Researcher: The target is an HTH araC/xylS-type domain-containing protein from Paenibacillus.

Target sequence: MREIQSKYGLQDLICWMDVIIQKWMEQTRKEMGEKKSNKLVEQVKHYVEMNYAEEISFEAIAKGLFVHPKYLSQLFKRVTGENFVSYVNGYRIQRAMELLQSGHYMVYEVSEMTGFRNATYFSQVFKMLTGKSPSEVG

Starting nanobody: EVKLVESGGGLVQPGGSLRLSCAASGSLSSLYTVGWYRQTPGKQRDLVADIDDDGTANYGDSVKGRFTISRDNTKNTVYLQMNSLKPEDTAVYYCYGEINSTYEYWGQGTQVTVSS

Folding the sequences together gives this model.
Amino acid sequence: MREIQSKYGLQDLICWMDVIIQKWMEQTRKEMGEKKSNKLVEQVKHYVEMNYAEEISFEAIAKGLFVHPKYLSQLFKRVTGENFVSYVNGYRIQRAMELLQSGHYMVYEVSEMTGFRNATYFSQVFKMLTGKSPSEVG
Amino acid sequence: EVKLVESGGGLVQPGGSLRLSCAASGSLSSLYTVGWYRQTPGKQRDLVADIDDDGTANYGDSVKGRFTISRDNTKNTVYLQMNSLKPEDTAVYYCYGEINSTYEYWGQGTQVTVSS
Repeated sequence: MREIQSKYGLQDLICWMDVIIQKWMEQTRKEMGEKKSNKLVEQVKHYVEMNYAEEISFEAIAKGLFVHPKYLSQLFKRVTGENFVSYVNGYRIQRAMELLQSGHYMVYEVSEMTGFRNATYFSQVFKMLTGKSPSEVG
Repeated sequence: EVKLVESGGGLVQPGGSLRLSCAASGSLSSLYTVGWYRQTPGKQRDLVADIDDDGTANYGDSVKGRFTISRDNTKNTVYLQMNSLKPEDTAVYYCYGEINSTYEYWGQGTQVTVSS
């Protein structure tokens, strides 16, 4: 078994093991890359969830994650299917809907409370995303 | 500040083609990213394609190879050439633009219907 199989099959076994090891290394590398990419996107989403009412700088987020802004932007699009700005506004409008439905706030107050620059822009985005003007809801 | 107006939507047979146009009121060159989203009733809007100020284009998986986005800053217009259209491409298509990764602007939408 030892010598005969070693003589006839050793080179084939080494090649076969090398192929398997290379496939295993490539699969492991792919899986680790996917985990890192998903983690980066989740960190961006978490930052938005915690800071949506404030001015948000995508460049500052990318800097804090030690990645180039262009890379992070492309990654975010690929993982989520939307641009970062659209994601932020979507989150802000979801919060705005809740505030308007409470009945406690005027439209311009909700706009400011959810991080929008001005009420006109807020109303445009709100209608685009919800199909209704803010005044129709609150 | 920026106003986006779509045109070119309509009814087309499966396998057909349409070209959407989006005219910007202001300098298109001031937009980092311009592009198109689409929405079917009851669903969230999906990114169809966008193109950055350096000419880099991105496409949704379902349209890659069939749609081509281009931008002409001298005409302040973004184009979406849609080929090999399928019934699944039926949606309202919205022109989209963003400045400085902070503000987004949307058109009013144009209906595309792919049906025999």

Modeller: The structures and binding effects described here are computed predictions, not measurements.

Researcher: The first trial changes the binder's aspartate 52 to serine in CDR2 and tyrosine 103 to asparagine in CDR3. What happens?

Modeller: Predicted binding is greatly reduced. In the starting design, Asp52 forms a salt bridge with target Lys70, and Tyr103 rests against target Tyr121. The variant cannot be placed reliably, and either replacement could be responsible. The starting design remains the parent, the best so far.

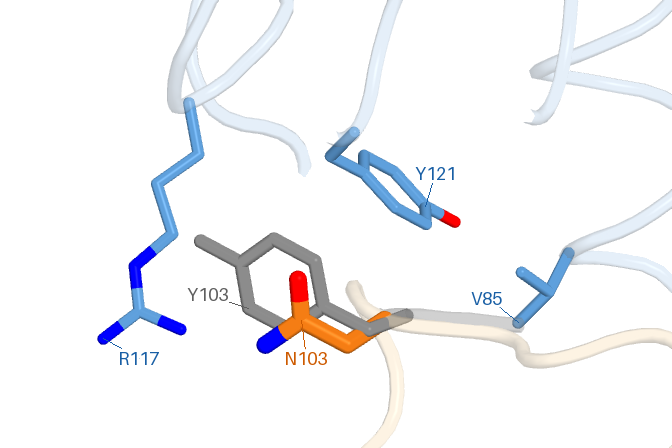
Tyrosine 103 to asparagine, overlaid on the parent's pose, with the old side chain gray, the new one orange, and target Val85, Arg117 and Tyr121 blue. Here and below, any dashes link polar atoms that lie close in one sampled model; the discussion ignores those that don't recur across predictions.

Researcher: What about threonine 56 to isoleucine in CDR2?

Modeller: It is expected to hurt. Thr56 only grazes target Gln74 and the variant's binding mode is uncertain, so the contacts don't explain the loss.

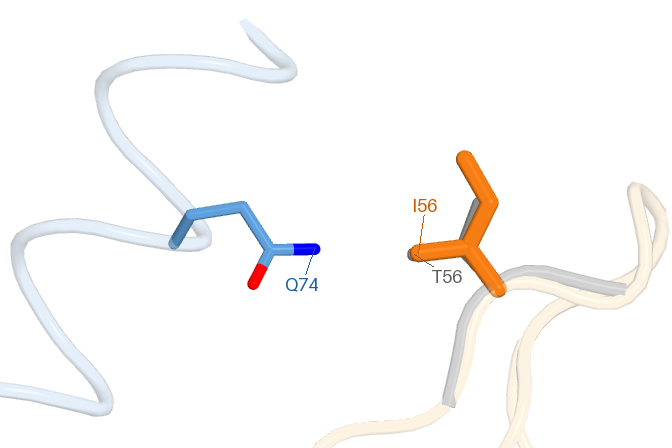
Threonine 56 to isoleucine, overlaid on the parent's pose near target Gln74.

Researcher: And aspartate 50 to isoleucine, in the same loop?

Modeller: The predicted effect is strongly negative. Asp50 makes a salt bridge with target Lys77 and a hydrogen bond with target Asn83. No dependable complex emerges with isoleucine, probably because a hydrocarbon side chain can supply neither interaction.

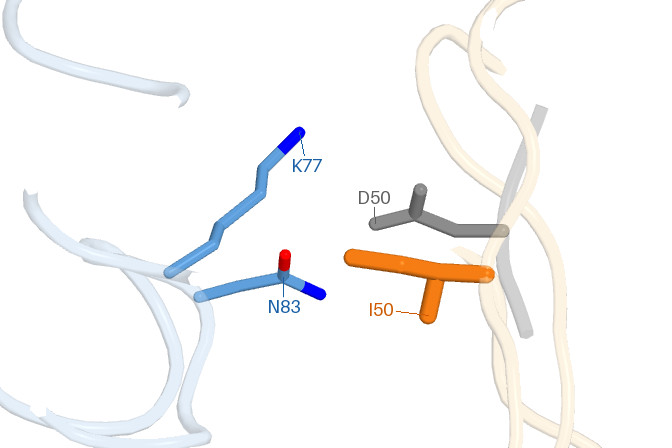
Aspartate 50 to isoleucine, with target Lys77 and Asn83.

Researcher: How do threonine 102 to tyrosine and tyrosine 103 to glutamate fare together in CDR3?

Modeller: They are computed to be very unfavorable, leaving the binder's placement unresolved. Thr102 merely brushes target Val85, whereas Tyr103 packs against target Tyr121. Swapping that ring for a charge may be costly, but this trial can't separate the replacements.

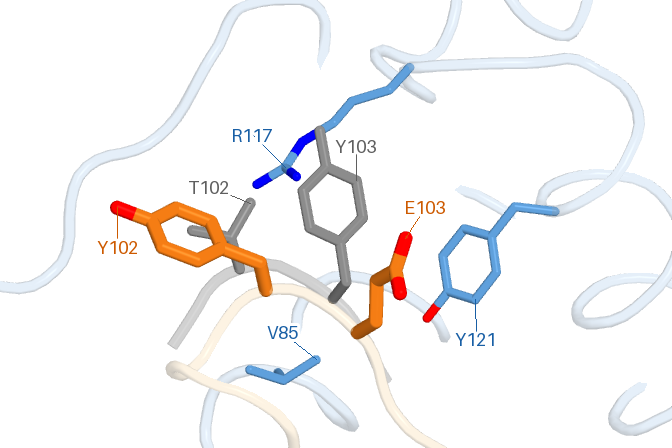
Threonine 102 to tyrosine and tyrosine 103 to glutamate, with target Val85, Arg117 and Tyr121.

Researcher: What does tyrosine 103 to tryptophan do alone?

Modeller: It is expected to reduce affinity. The new ring's contacts are uncertain, but aromatic character alone seems insufficient beside target Tyr121. Tyrosine's size or hydroxyl may matter too.

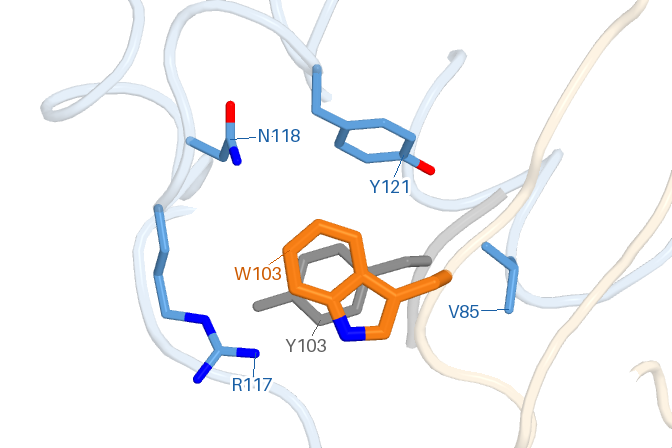
Tyrosine 103 to tryptophan, with target Val85, Arg117, Asn118 and Tyr121.

Researcher: And aspartate 52 to asparagine?

Modeller: Predicted binding is reduced, with no trustworthy arrangement of the complex. Asparagine keeps roughly the same shape but lacks the charge that pairs with target Lys70, which suggests the charge matters.

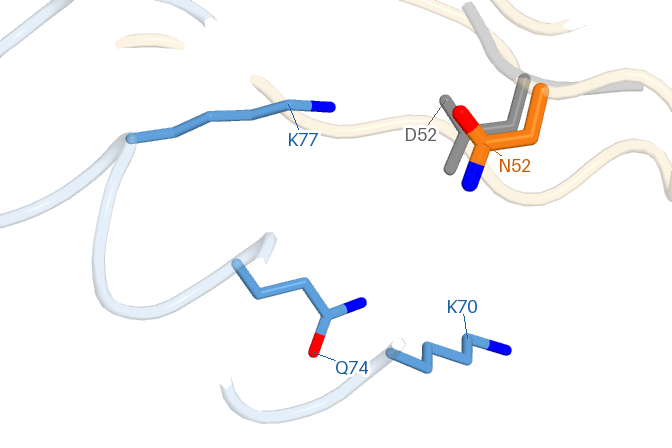
Aspartate 52 to asparagine, with target Lys70, Gln74 and Lys77.

Researcher: What about tyrosine 103 to glutamine?

Modeller: That is expected to hurt badly. Glutamine's contacts can't be assigned, but a flexible amide is probably a poor substitute for a broad ring against target Tyr121.

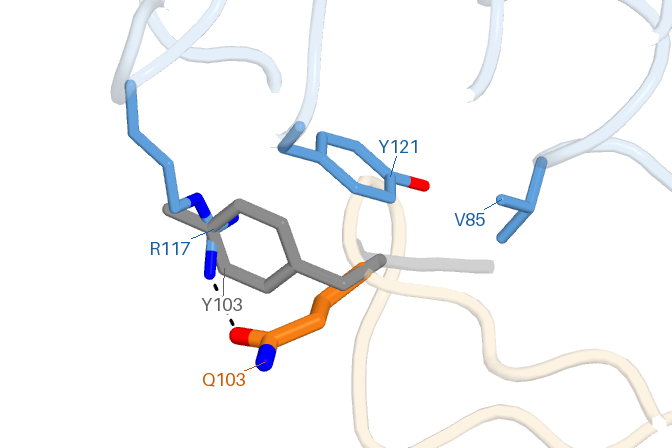
Tyrosine 103 to glutamine, with target Val85, Arg117 and Tyr121.

Researcher: Next come leucine 31 to phenylalanine in CDR1 and serine 101 to phenylalanine in CDR3.

Modeller: Predicted binding is improved, and both replacements enter the parent. Ser101 hardly reaches target Val85, while Phe101 lies against target Phe58, Glu59 and Pro69. Position 31 has no consistent target contact before or after, so added nonpolar packing at 101 is the likelier cause, though it isn't isolated.

Elsewhere, binder Tyr96 and Glu104 gain hydrogen bonds to target Asn83 and Ser86, respectively. Binder Tyr37 loses its contacts with target Glu82 and the Asn83 backbone, and binder Leu47 loses its backbone hydrogen bond to target Gly81.

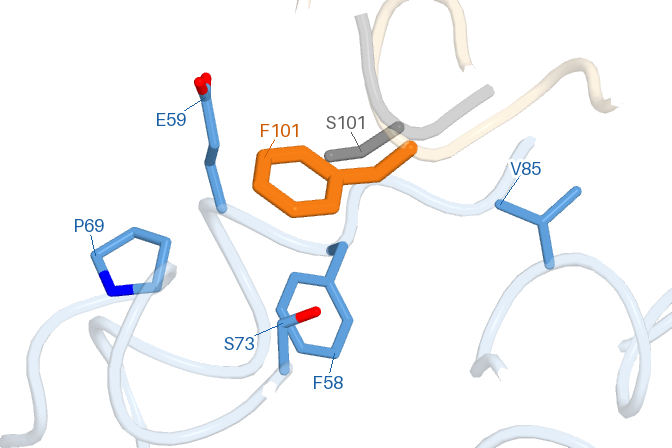
Serine 101 to phenylalanine, with target Phe58, Glu59, Pro69, Ser73 and Val85.

Researcher: From that parent, what about phenylalanine 101 to asparagine with tyrosine 103 to arginine?

Modeller: The pair is expected to reduce affinity sharply, and no clear docking emerges. Polar side chains replace the rings facing target Phe58 and Tyr121. Lost packing at either site could be to blame.

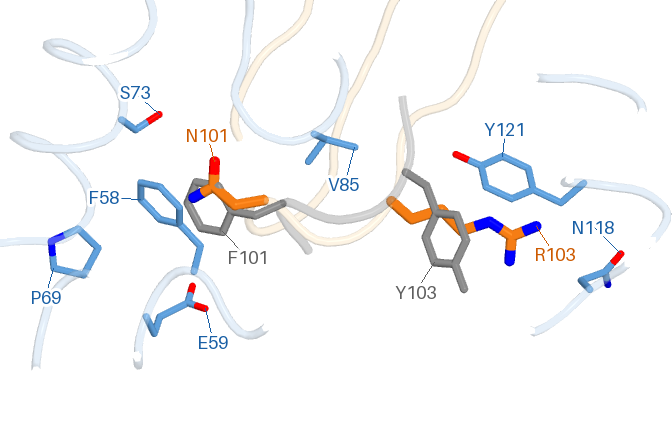
Phenylalanine 101 to asparagine and tyrosine 103 to arginine, with target residues including Phe58, Pro69 and Tyr121.

Researcher: And glutamate 104 to arginine in CDR3?

Modeller: It is computed to be highly unfavorable. Glu104 packs against target Val85 and Ser86 and hydrogen-bonds to Ser86 and Asn89, while its backbone bonds to target Tyr121. Arginine's length or positive charge may not fit there, although the variant's geometry is too uncertain to tell.

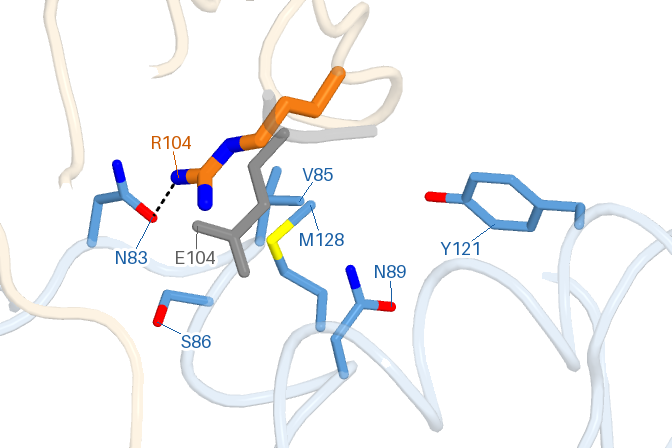
Glutamate 104 to arginine, with target residues including Val85, Ser86, Asn89 and Tyr121.

Researcher: Back in the binder's CDR2, what does asparagine 58 to phenylalanine do?

Modeller: It is expected to enhance affinity greatly, and this becomes the parent. The asparagine only skims target Gln74, whereas the ring lies against target Lys77 and Arg78. Their charged tips sit on hydrocarbon stems, which plausibly offer a good surface for an aromatic ring.

Binder Leu47 also gains packing with target Lys77 and Glu82, and binder Tyr37 regains its bond to the target's Asn83 backbone. The recently gained hydrogen bonds from binder Tyr96 and Glu104 disappear.

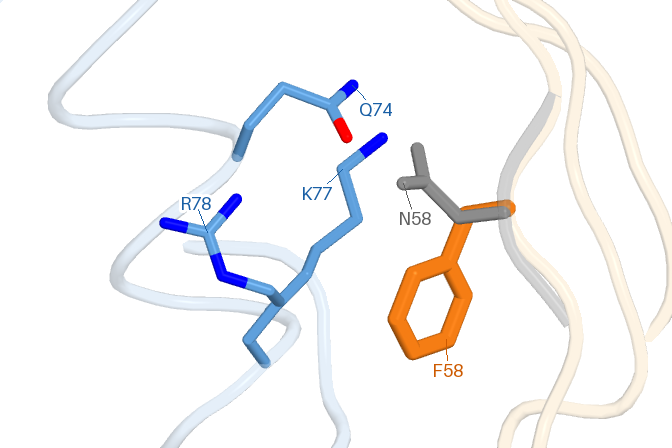
Asparagine 58 to phenylalanine, with the old binder overlaid on the new pose beside target Gln74, Lys77 and Arg78.

Researcher: How about glutamate 104 to phenylalanine?

Modeller: The predicted effect is negative. The ring meets target Asn83, Val85 and Ser86, and the backbone bond to Tyr121 survives, but glutamate's hydrogen bond to Asn89 goes. Target Asn83 also loses side-chain hydrogen bonds with binder Tyr37 and Asp50, and packing with binder Tyr96. The rigid ring may be disturbing that network.

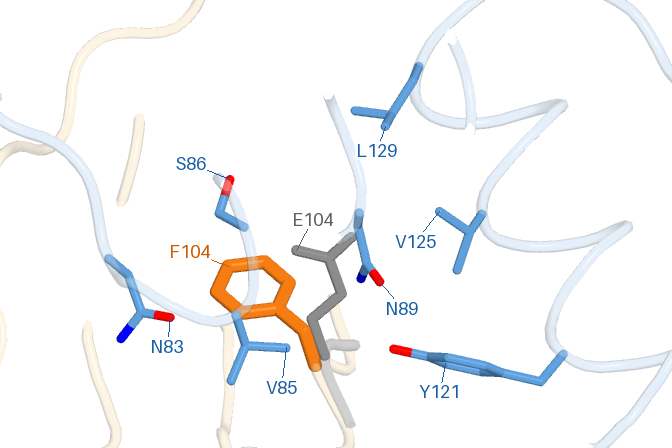
Glutamate 104 to phenylalanine, with target residues including Asn83, Val85, Ser86 and Asn89.

Researcher: And aspartate 52 to leucine?

Modeller: It is expected to hurt. In this parent, Asp52 hydrogen-bonds to target Gln74 and forms a salt bridge with target Lys77. Leucine offers only packing against Gln74, and binder Leu47 loses contact with target Glu82. As with asparagine, removing the charge near these lysines seems costly.

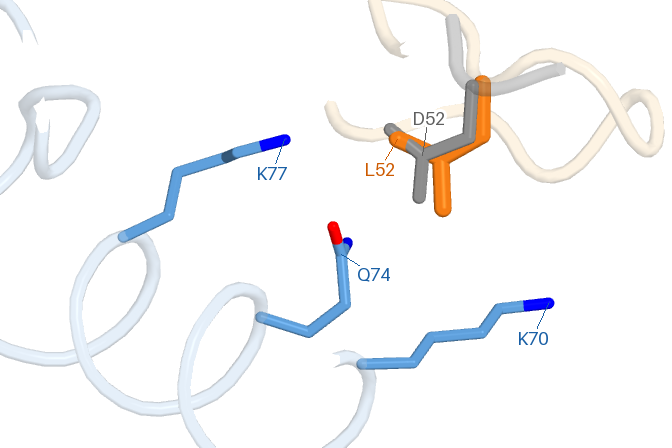
Aspartate 52 to leucine, with target Lys70, Gln74 and Lys77.

Researcher: What happens with glutamate 104 to methionine?

Modeller: It is expected to help, and joins the parent. Methionine gives up target Asn89, packs against Asn83, Val85 and Ser86, and keeps the backbone bond to Tyr121. Phenylalanine does that too, so the difference may be flexibility that spares the neighbors. Here target Asn83 loses its hydrogen bond with binder Asp50, but keeps binder Tyr37 and Tyr96 as partners and gains a bond with binder Glu98.

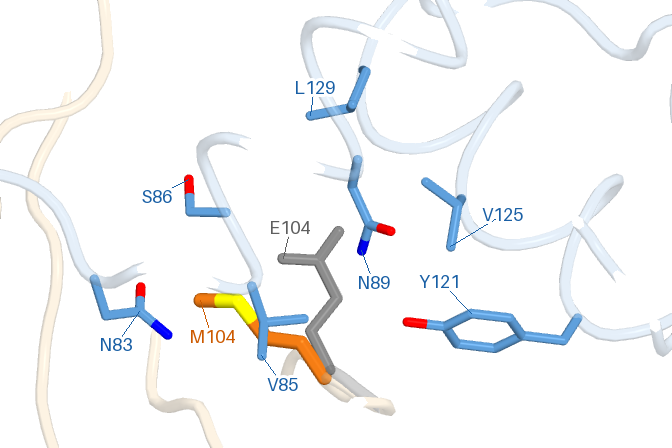
Glutamate 104 to methionine, with target residues including Asn83, Val85, Ser86 and Tyr121.

Researcher: And threonine 56 to valine?

Modeller: Predicted binding is essentially unchanged, so the parent keeps threonine. Thr56 lightly touches target Lys70 and Gln74, and the similarly sized valine just brushes Gln74. Target Lys70 gains packing with binder Tyr32 and a salt bridge with binder Asp53, without evident net benefit.

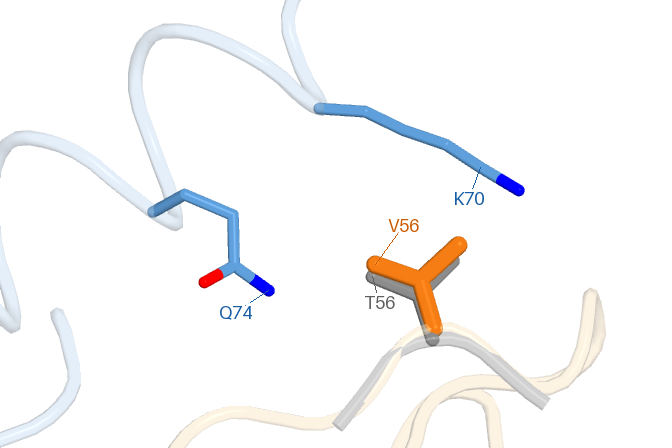
Threonine 56 to valine, with target Lys70 and Gln74.

Researcher: Which design is best overall?

Modeller: The one carrying leucine 31 to phenylalanine, asparagine 58 to phenylalanine, serine 101 to phenylalanine and glutamate 104 to methionine. Its predicted binding is greatly improved over the start, and its interface is modelled with confidence.

Final sequence: EVKLVESGGGLVQPGGSLRLSCAASGSLSSFYTVGWYRQTPGKQRDLVADIDDDGTAFYGDSVKGRFTISRDNTKNTVYLQMNSLKPEDTAVYYCYGEINFTYMYWGQGTQVTVSS

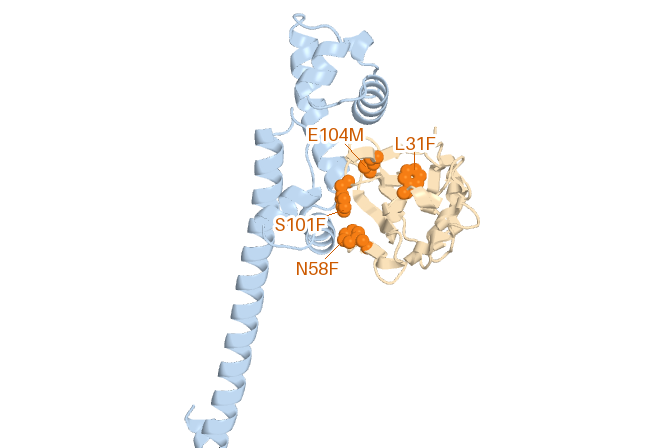
The whole final complex, with the target pale blue, the binder pale orange and side chains that differ from the start as orange spheres.

Researcher: What does this target want from a binder?

Modeller: The predictions favor aspartates at binder positions 50 and 52, facing the target's lysines, with Asp54 also pairing with target Lys70. They favor phenylalanine at 58 against target Lys77 and Arg78, and tyrosine at 103 against target Tyr121. Phenylalanine at 101, which ends up against target Phe58 and Ser73, probably contributes too.

At 104, they prefer flexible, nonpolar methionine, with binder Tyr37, Tyr96 and Glu98 engaging target Asn83 nearby. Framework residues Arg45, Tyr94 and Trp106 cover target Met128, though no trial probes them.

The predictions argue against neutralizing binder positions 50 or 52, putting isoleucine at 56, placing arginine or phenylalanine at 104, and replacing Tyr103, even with tryptophan.